Engineer: One arginine stands out on this target, PII uridylyl-transferase from Pasteurellaceae. It sits on a helix, and three neighbouring residues of the starting nanobody reach it through their backbones. What are the two chains?

Analyst: Numbering runs sequentially along each chain, with no antibody scheme.
Target: MRFLNLDKTDQTEMELFALDRAGLLADVSAVFCELELNLCNAKITTIGEKAEDFFILTNKEDRALNEMERKALLERLLHILN
Starting nanobody: QVQLVESGGGLVQAGGSLRLSCAASGRISSTYLFGWFRQAPGKEREFVAAIFWSDDSAYYADSVKGRFTISRDNAKNTVYLQMNSLKPEDTAVYYCAALDISSTSLYFGRWDYWGQGTQVTVSS

Computed backbone of the complex, before any changes:
């Protein structure tokens, strides 16, 4: 589901669907910091036991994430969400 | 469009081994992340393992780490799950899934393509 009316030419949208837990957002935010990503906007939603979060990100050049940056982000999220 | 077909499931005794295969067809590129999920009766589907097609980087759920190994064969467009030291708790339908990371939008936790599943039953 997409609910944002943002300019998408130079940003990366990320939807996170995972089991909600204590420290989830802190862990996700730490990944953004480690990878030098800017969090431009976020919508945090919990439905039952599931987190359905939405993030708008840019890289350190304030542009959309390139392929290597997207891969690195997914690798780190796989590690912390399991 | 990508299609995924699992095979290799079956009945095995606790302590045994089984190897699942996921044959992928369609347009596969180095930008794909492949994964295995499982769902036991009455439980939520859960992540088991994932592998990046580009460089074989692999990731595992804590419950299977050290017992399961995910791998791929580029020539056969196939992803494998080697399951060792099986326990009754591993009994589930196992699903192969794929996610294309080349998009400017990322969807973590929701994967683009899913197989039909293969049953694994571990008896005591």
């Amino acid at each position: 589901m997409r609910f944002l009316n943002l300019d998408k030419t130079d940003q990366t949208e990320m939807e996170l669907f995972a089991l909600d837990r204590a420290g989830l957002l802190a862990d996700v935010s730490a990944v953004f910091c480690e990878l030098e990503l800017n969090l431009c906007n976020a919508k945090i939603t919990t439905i039952g036991e599931k987190a359905e979060d939405f993030f708008i990100l840019t890289n350190k050049e304030d542009r959309a994430l390139n392929e290597m940056e997207r891969k690195a982000l997914l690798e780190r999220l796989l590690h912390i969400l399991n | 469009q990508v299609q995924l077909v699992e095979s290799g499931g079956g009945l095995v005794q606790a302590g045994g081994s089984l190897r699942l295969s996921c044959a992928a067809s369609g347009r596969i590129s180095s930008t794909y992340l492949f994964g295995w999920f499982r769902q036991a009766p009455g439980k939520e589907r859960e992540f088991v393992a994932a592998i990046f097609w580009s460089d074989d980087s692999a990731y595992y759920a804590d419950s299977v780490k050290g017992r399961f190994t995910i791998s791929r064969d580029n020539a056969k467009n196939t992803v494998y799950l080697q399951m060792n030291s099986l326990k009754p708790e591993d009994t589930a339908v196992y699903y192969c899934a794929a996610l294309d990371i080349s998009s400017t939008s990322l969807y973590f936790g929701r994967w683009d393509y899913w197989g039909q599943g293969t049953q694994v039953t571990v008896s005591s």
Everything said here about binding, structures and outcomes alike, is computed, not measured. The arginine is the target's Arg70, and the binder's Ile101, Ser102 and Ser103, in CDR3, hydrogen-bond to it. Further along that loop, Leu106 and Phe108 pair backbone to backbone with the target strand at Glu13, Glu15 and Phe17. The side chain of Phe108 also rests on target leucines 74, 77, 78 and 81.

Engineer: Trial 1 makes two swaps in CDR3: serine 102 to asparagine, beside the target's Arg70, and tyrosine 107 to arginine, near its Glu15. How does the pair fare?

Analyst: It far outperforms the starting design in silico and becomes the baseline. Tyr107 hydrogen-bonds to the target's Arg2 and lies against Glu15; Arg107 gives up the first contact and keeps the second. Asn102 loses the backbone bond to Arg70 and only grazes Glu67 and Arg70. A positive side chain probably suits acidic Glu15, but the swaps come together, so neither can claim the gain.

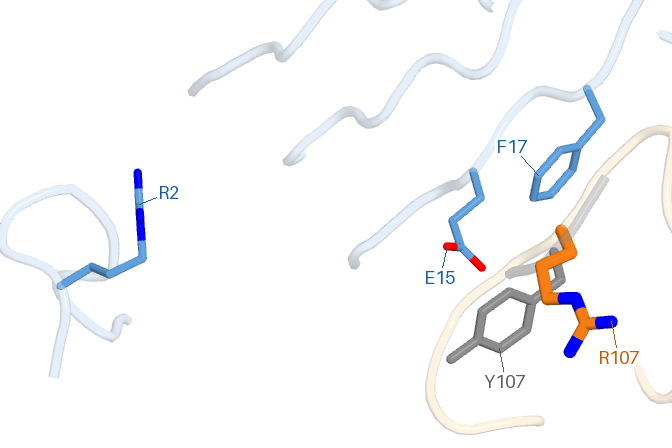
Tyrosine 107 to arginine, old side chain gray and new one orange, with the target's Arg2, Glu15 and Phe17 in blue. Only one of the repeated predictions is pictured each time, with dashes for its possible hydrogen bonds; only those that persist from model to model count as bonds in the text.

Engineer: Trial 2 moves to CDR2, where Tyr59 hydrogen-bonds to the target's Glu75 and lies over Leu78 and His79. The swap is tyrosine 59 to arginine. What does the model say?

Analyst: It is far less likely to bind, by the model, and the baseline stays. Arg59 has no reliably predicted position, so its new contacts can't be read. The old ones offer a clue: arginine could attract Glu75, but it lacks the aromatic ring that tyrosine lays on Leu78, and that is probably the greater loss.

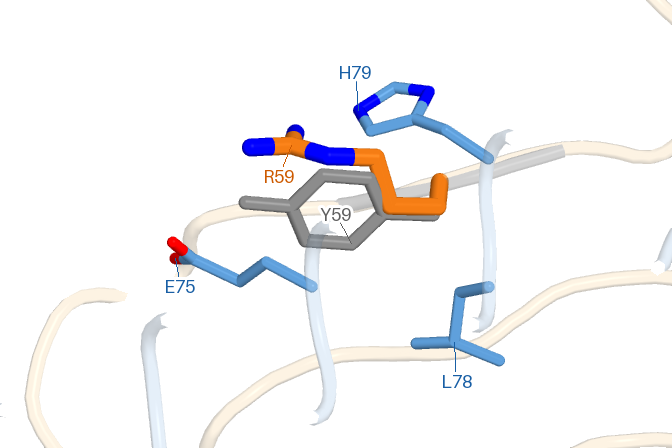
Tyrosine 59 to arginine, laid onto the earlier design's pose, with the target's Glu75, Leu78 and His79.

Engineer: Trial 3 pairs serine 103 to tryptophan, at the Arg70 contact, with phenylalanine 108 to glutamine, among the target's leucines. Does the loop tolerate both?

Analyst: The pair underperforms badly in silico, and the baseline is unchanged. Neither new residue is placed with confidence. Before the swaps, Ser103 holds Arg70 through its backbone, while Phe108 covers Leu16, Leu77, Leu78 and Leu81. Polar glutamine is likely a poor match for that oily surface, though the bulky Trp103 may share the blame.

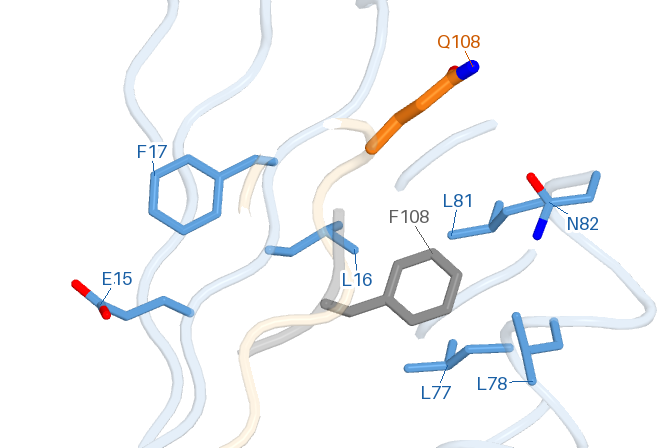
Phenylalanine 108 to glutamine, laid onto the earlier design's pose, with the target's Glu15, Leu16, Phe17, Leu77, Leu78, Leu81 and Asn82.

Engineer: Trial 4 has three swaps in CDR3: serine 103 to alanine, leucine 106 to lysine and glycine 109 to glutamine. Leu106 rests on the target's Met14 and Arg70, and Gly109 lies close to Phe17. What happens?

Analyst: By the model, this version is far less likely to bind than the baseline, which stands. All three new residues lack a dependable position. One plausible problem is Lys106, which brings a positive charge to a spot beside Arg70, also positive. The trial can't separate that from the other two swaps.

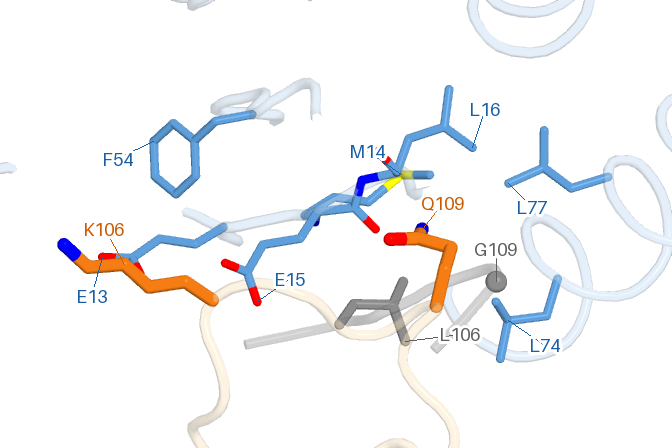
Leucine 106 to lysine and glycine 109 to glutamine, laid onto the earlier design's pose, with the target's Glu13, Met14, Glu15, Leu16, Phe54, Leu74 and Leu77.

Engineer: Trial 5 is a single swap, isoleucine 101 to tyrosine. Ile101 sits in CDR3 against the target's Glu67, Lys71 and Leu74. Does a larger, aromatic side chain help there?

Analyst: Yes, it far outperforms the baseline in silico and replaces it. Tyr101 keeps the backbone bond to Arg70 and the contacts with Lys71 and Leu74, and it trades Glu67 for the side chain of Arg70. The binder's Phe52 also reaches Leu74 now. The broad ring probably covers this mixed patch of charged and oily residues better than isoleucine does.

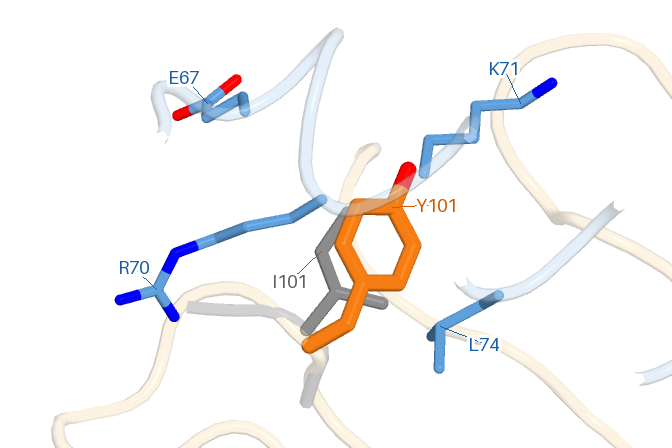
Isoleucine 101 to tyrosine, with the target's Glu67, Arg70, Lys71 and Leu74.

Engineer: Trial 6 combines leucine 33 to isoleucine in CDR1, asparagine 102 to arginine, and phenylalanine 108 to methionine. Leu33 touches the target's Leu78, and Asn102 now hydrogen-bonds to Glu67. What is the result?

Analyst: The trio is far less likely to bind, by the model, so the baseline remains. Ile33 shifts from Leu78 to Leu74. Arg102 gives up Glu67 for a backbone bond to Arg70. Met108 keeps its strand pairing but no longer reaches Leu81, perhaps because it lacks the breadth of a phenylalanine ring. Which swap costs most is unknown.

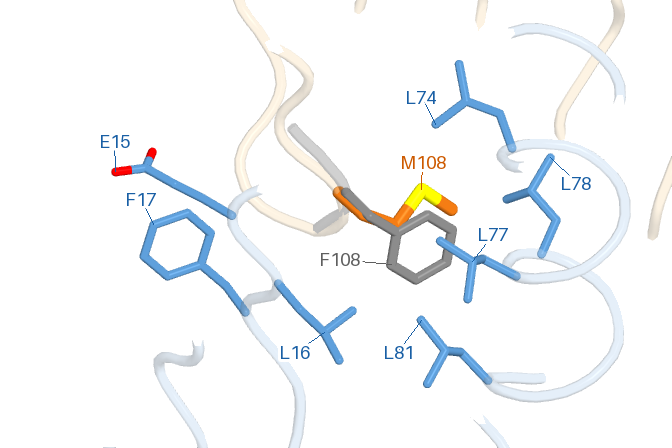
Phenylalanine 108 to methionine, with the target's Glu15, Leu16, Phe17, Leu74, Leu77, Leu78 and Leu81.

Engineer: Trial 7 tests serine 57 to asparagine, alone. This CDR2 residue lies at the margin, near the target's Lys71 and Glu75. Does the longer polar side chain find a partner?

Analyst: No, and the design underperforms the baseline in silico, so the swap is dropped. Asn57 makes the same faint contact with Lys71 and Glu75 as serine does, which explains little. The visible change is elsewhere: the binder's Asn102 loses its hold on Glu67, and that may account for part of the drop.

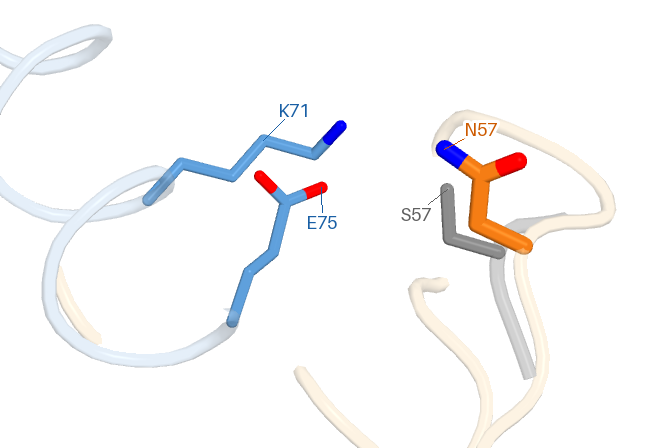
Serine 57 to asparagine, with the target's Lys71 and Glu75.

Engineer: Trial 8 puts charge at two CDR3 positions: tyrosine 101 to lysine and phenylalanine 108 to aspartate. How does the model rank it?

Analyst: Far below the baseline, which is kept; this pair is much less likely to bind, by the model. Neither residue gets a trustworthy position. Aspartate is small and negative, and the surface under Phe108 is mostly leucine, so a mismatch there is likely. Lys101 also gives up an aromatic ring near two positive target residues, Arg70 and Lys71, so the fault may be shared.

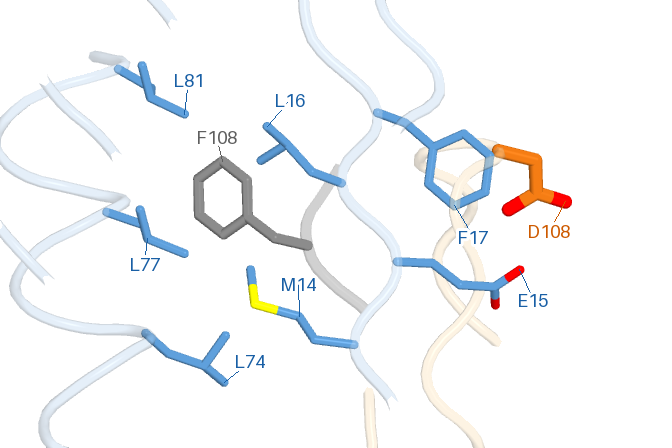
Phenylalanine 108 to aspartate, laid onto the earlier design's pose, with the target's Met14, Glu15, Leu16, Phe17, Leu74, Leu77 and Leu81.

Engineer: Trial 9 returns to the Arg70 contact with serine 103 to glycine. Does removing the side chain matter?

Analyst: Hardly: it performs level with the baseline in silico, and the baseline stays. The bond to Arg70 comes from the backbone of residue 103, and Gly103 still makes it. Nearby, Thr104 gains a backbone pairing with Glu13 while Asn102 loses Glu67. The serine side chain itself probably contributes little.

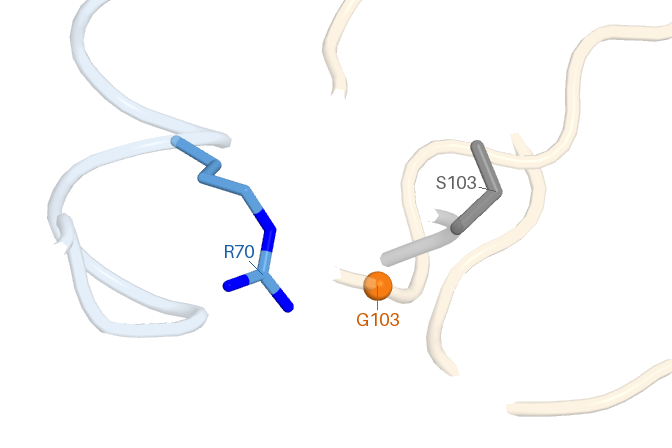
Serine 103 to glycine, with the target's Arg70.

Engineer: Trial 10 takes three swaps together: tyrosine 101 back to isoleucine, serine 105 to glycine, and leucine 106 to phenylalanine. Ser105 only brushes the target's Glu13 and Glu15. What follows?

Analyst: The design falls far short of the baseline in silico, and nothing is carried forward. Ile101 loses the side-chain contact with Arg70. Phe106 still rests on Met14, Leu73 and Leu74, but its backbone pairing with Glu13 and Glu15 is gone, possibly because the bulkier ring doesn't fit. Trial 5 already favors tyrosine at 101, so that reversal probably hurts too; the shares can't be divided.

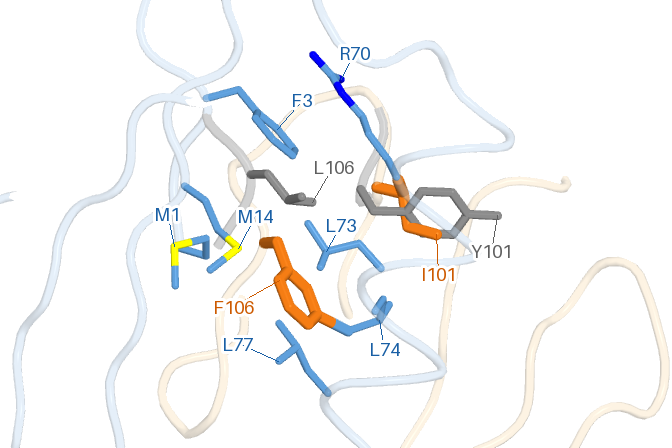
Leucine 106 to phenylalanine and tyrosine 101 to isoleucine, with the target's Met1, Phe3, Met14, Arg70, Leu73, Leu74 and Leu77.

Engineer: Trial 11 swaps serine 105 to leucine and nothing else. Does more bulk pay at that spot?

Analyst: It makes no real difference by the model, so the baseline holds. Leu105 does settle against Glu13 and Glu15, where serine merely brushes them. An oily side chain against two acidic ones probably gains little.

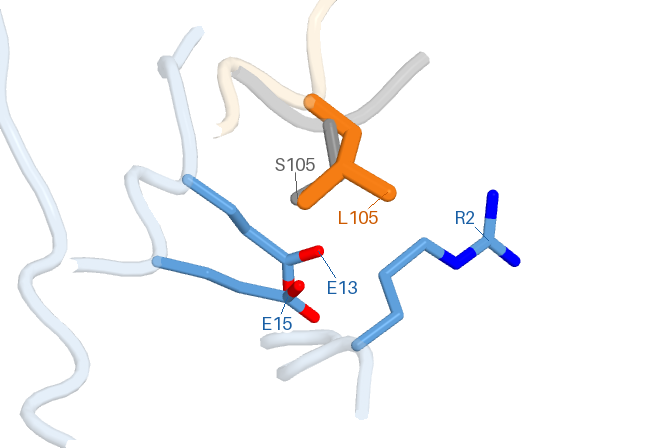
Serine 105 to leucine, with the target's Arg2, Glu13 and Glu15.

Engineer: Trial 12 tries leucine 106 to methionine, one oily side chain for another, over the target's Met14, Arg70, Leu73 and Leu74. Does the model see a difference?

Analyst: Not a meaningful one; it is about as likely to bind, by the model, and the baseline is retained. Met106 keeps all those contacts and the strand pairing, and adds Thr12. Against that, Asn102 loses Glu67 and Phe108 loses Leu74. Similar size and oiliness probably explain the near tie.

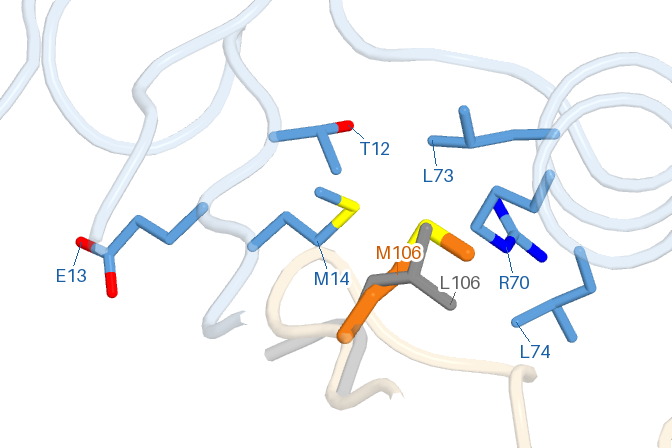
Leucine 106 to methionine, with the target's Thr12, Glu13, Met14, Arg70, Leu73 and Leu74.

Engineer: Trial 13 changes only residue 108, phenylalanine to asparagine. What does it show?

Analyst: It underperforms in silico, and the baseline stands. Asn108 keeps the backbone pairing with Glu15 and Phe17, yet loses Leu74 and Leu78. With the pairing intact, the weaker prediction probably reflects a small polar side chain where a large oily one fits.

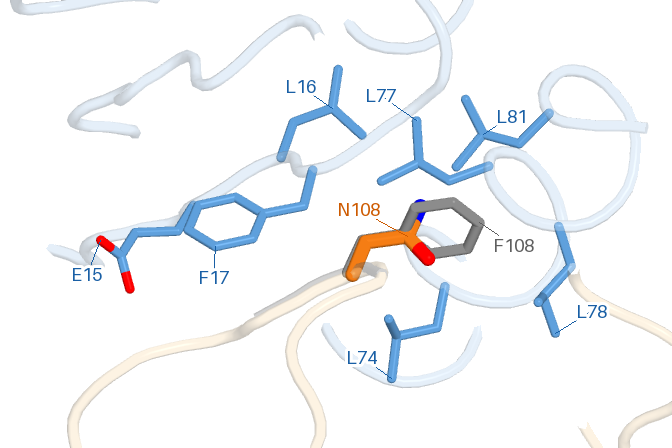
Phenylalanine 108 to asparagine, with the target's Glu15, Leu16, Phe17, Leu74, Leu77, Leu78 and Leu81.

Engineer: Trial 14 joins aspartate 56 to glycine and serine 57 to asparagine, in CDR2, with serine 105 to leucine in CDR3. Residue 56 has no steady target contact. How do they do as a set?

Analyst: The set outperforms the baseline in silico and takes its place. Asn57 now hydrogen-bonds to Glu75, which it doesn't do in trial 7, and Leu105 reaches Met14 as well as Glu13 and Glu15. Leu105 alone is neutral and Asn57 alone is worse, while Gly56 is never tested alone. The gain therefore belongs to the combination, and the contacts don't show what Gly56 adds.

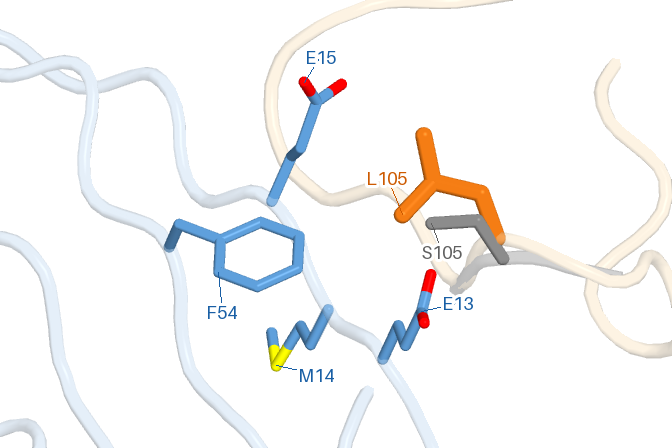
Serine 105 to leucine, with the target's Glu13, Met14, Glu15 and Phe54.

Engineer: Trial 15 swaps arginine 107 to lysine, keeping the positive charge. Arg107 now forms a salt bridge with the target's Glu15. What changes?

Analyst: The design is more likely to bind, by the model, and becomes the baseline. Lys107 gives up the salt bridge and only skims Glu15 and Leu74, but the binder's Arg110 takes up a salt bridge with Glu15 instead. The acidic partner is still satisfied, which may be why the loss does no harm; why the ranking improves is less clear.

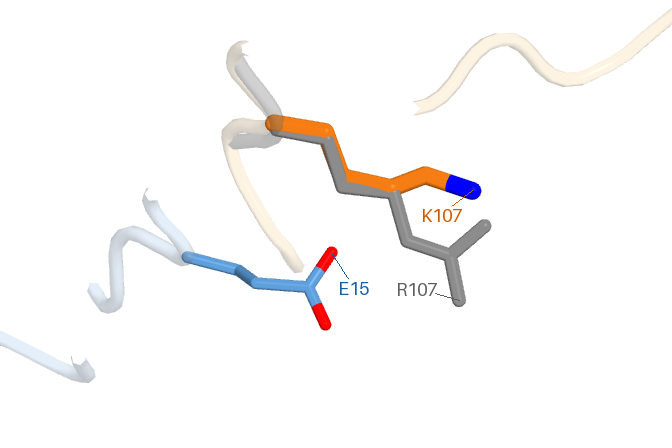
Arginine 107 to lysine, with the target's Glu15.

Engineer: Trial 16 is one more swap at residue 108, phenylalanine to proline. Does it hold?

Analyst: No, it is far less likely to bind, by the model, and the baseline stays. Pro108 loses both backbone bonds to the strand, along with Leu78 and Leu81. Asn57 also loses its bond to Glu75. A smaller side chain probably can't cover the leucines, and here the strand pairing goes too.

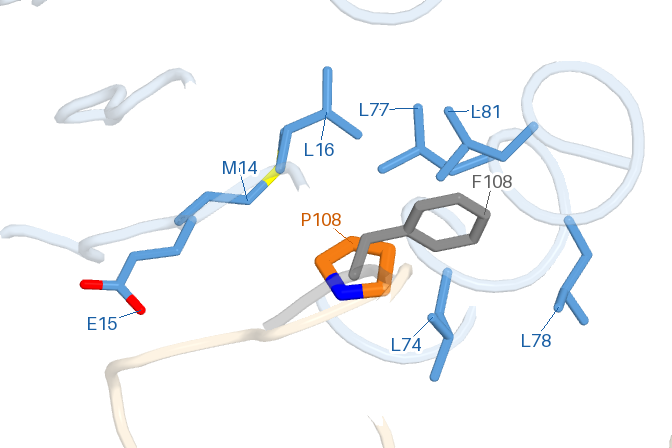
Phenylalanine 108 to proline, with the target's Met14, Glu15, Leu16, Leu74, Leu77, Leu78 and Leu81.

Engineer: Which design finishes on top?

Analyst: The one from trial 15, predicted to be far better than the start.
Final design: QVQLVESGGGLVQAGGSLRLSCAASGRISSTYLFGWFRQAPGKEREFVAAIFWSDGNAYYADSVKGRFTISRDNAKNTVYLQMNSLKPEDTAVYYCAALDYNSTLLKFGRWDYWGQGTQVTVSS
It carries Gly56, Asn57, Tyr101, Asn102, Leu105 and Lys107.

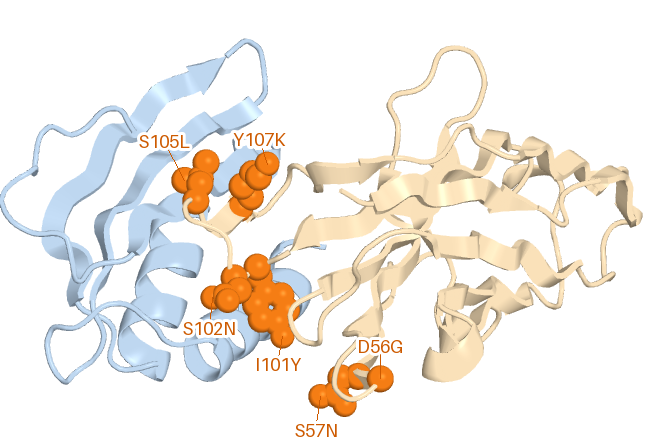
The whole final complex, target pale blue and binder pale orange, with side chains that differ from the start as orange spheres.

Engineer: So what does this target want from a binder?

Analyst: The predictions favor a large aromatic side chain at 108, over the target's leucines. Asparagine and proline each lose ground there alone; glutamine, methionine and aspartate do so only in company. Position 101 favors tyrosine over isoleucine beside Arg70, and 59 favors tyrosine over arginine by Glu75 and Leu78.

At 106, leucine and methionine are equivalent, and lysine and phenylalanine appear only in losing combinations. Residue 103 matters mainly for its backbone: serine and glycine tie. Near Glu15, positive charge looks useful, with lysine at 107 ahead of arginine while Arg110 holds the salt bridge. Asn57 and Leu105 look worthwhile only alongside Gly56.

What to avoid is polar or charged side chains facing the leucines, and anything that breaks the pairing with the strand. Asp55 with Lys71 and Glu44 with Lys50 are sensible charge pairs, but no trial tests them.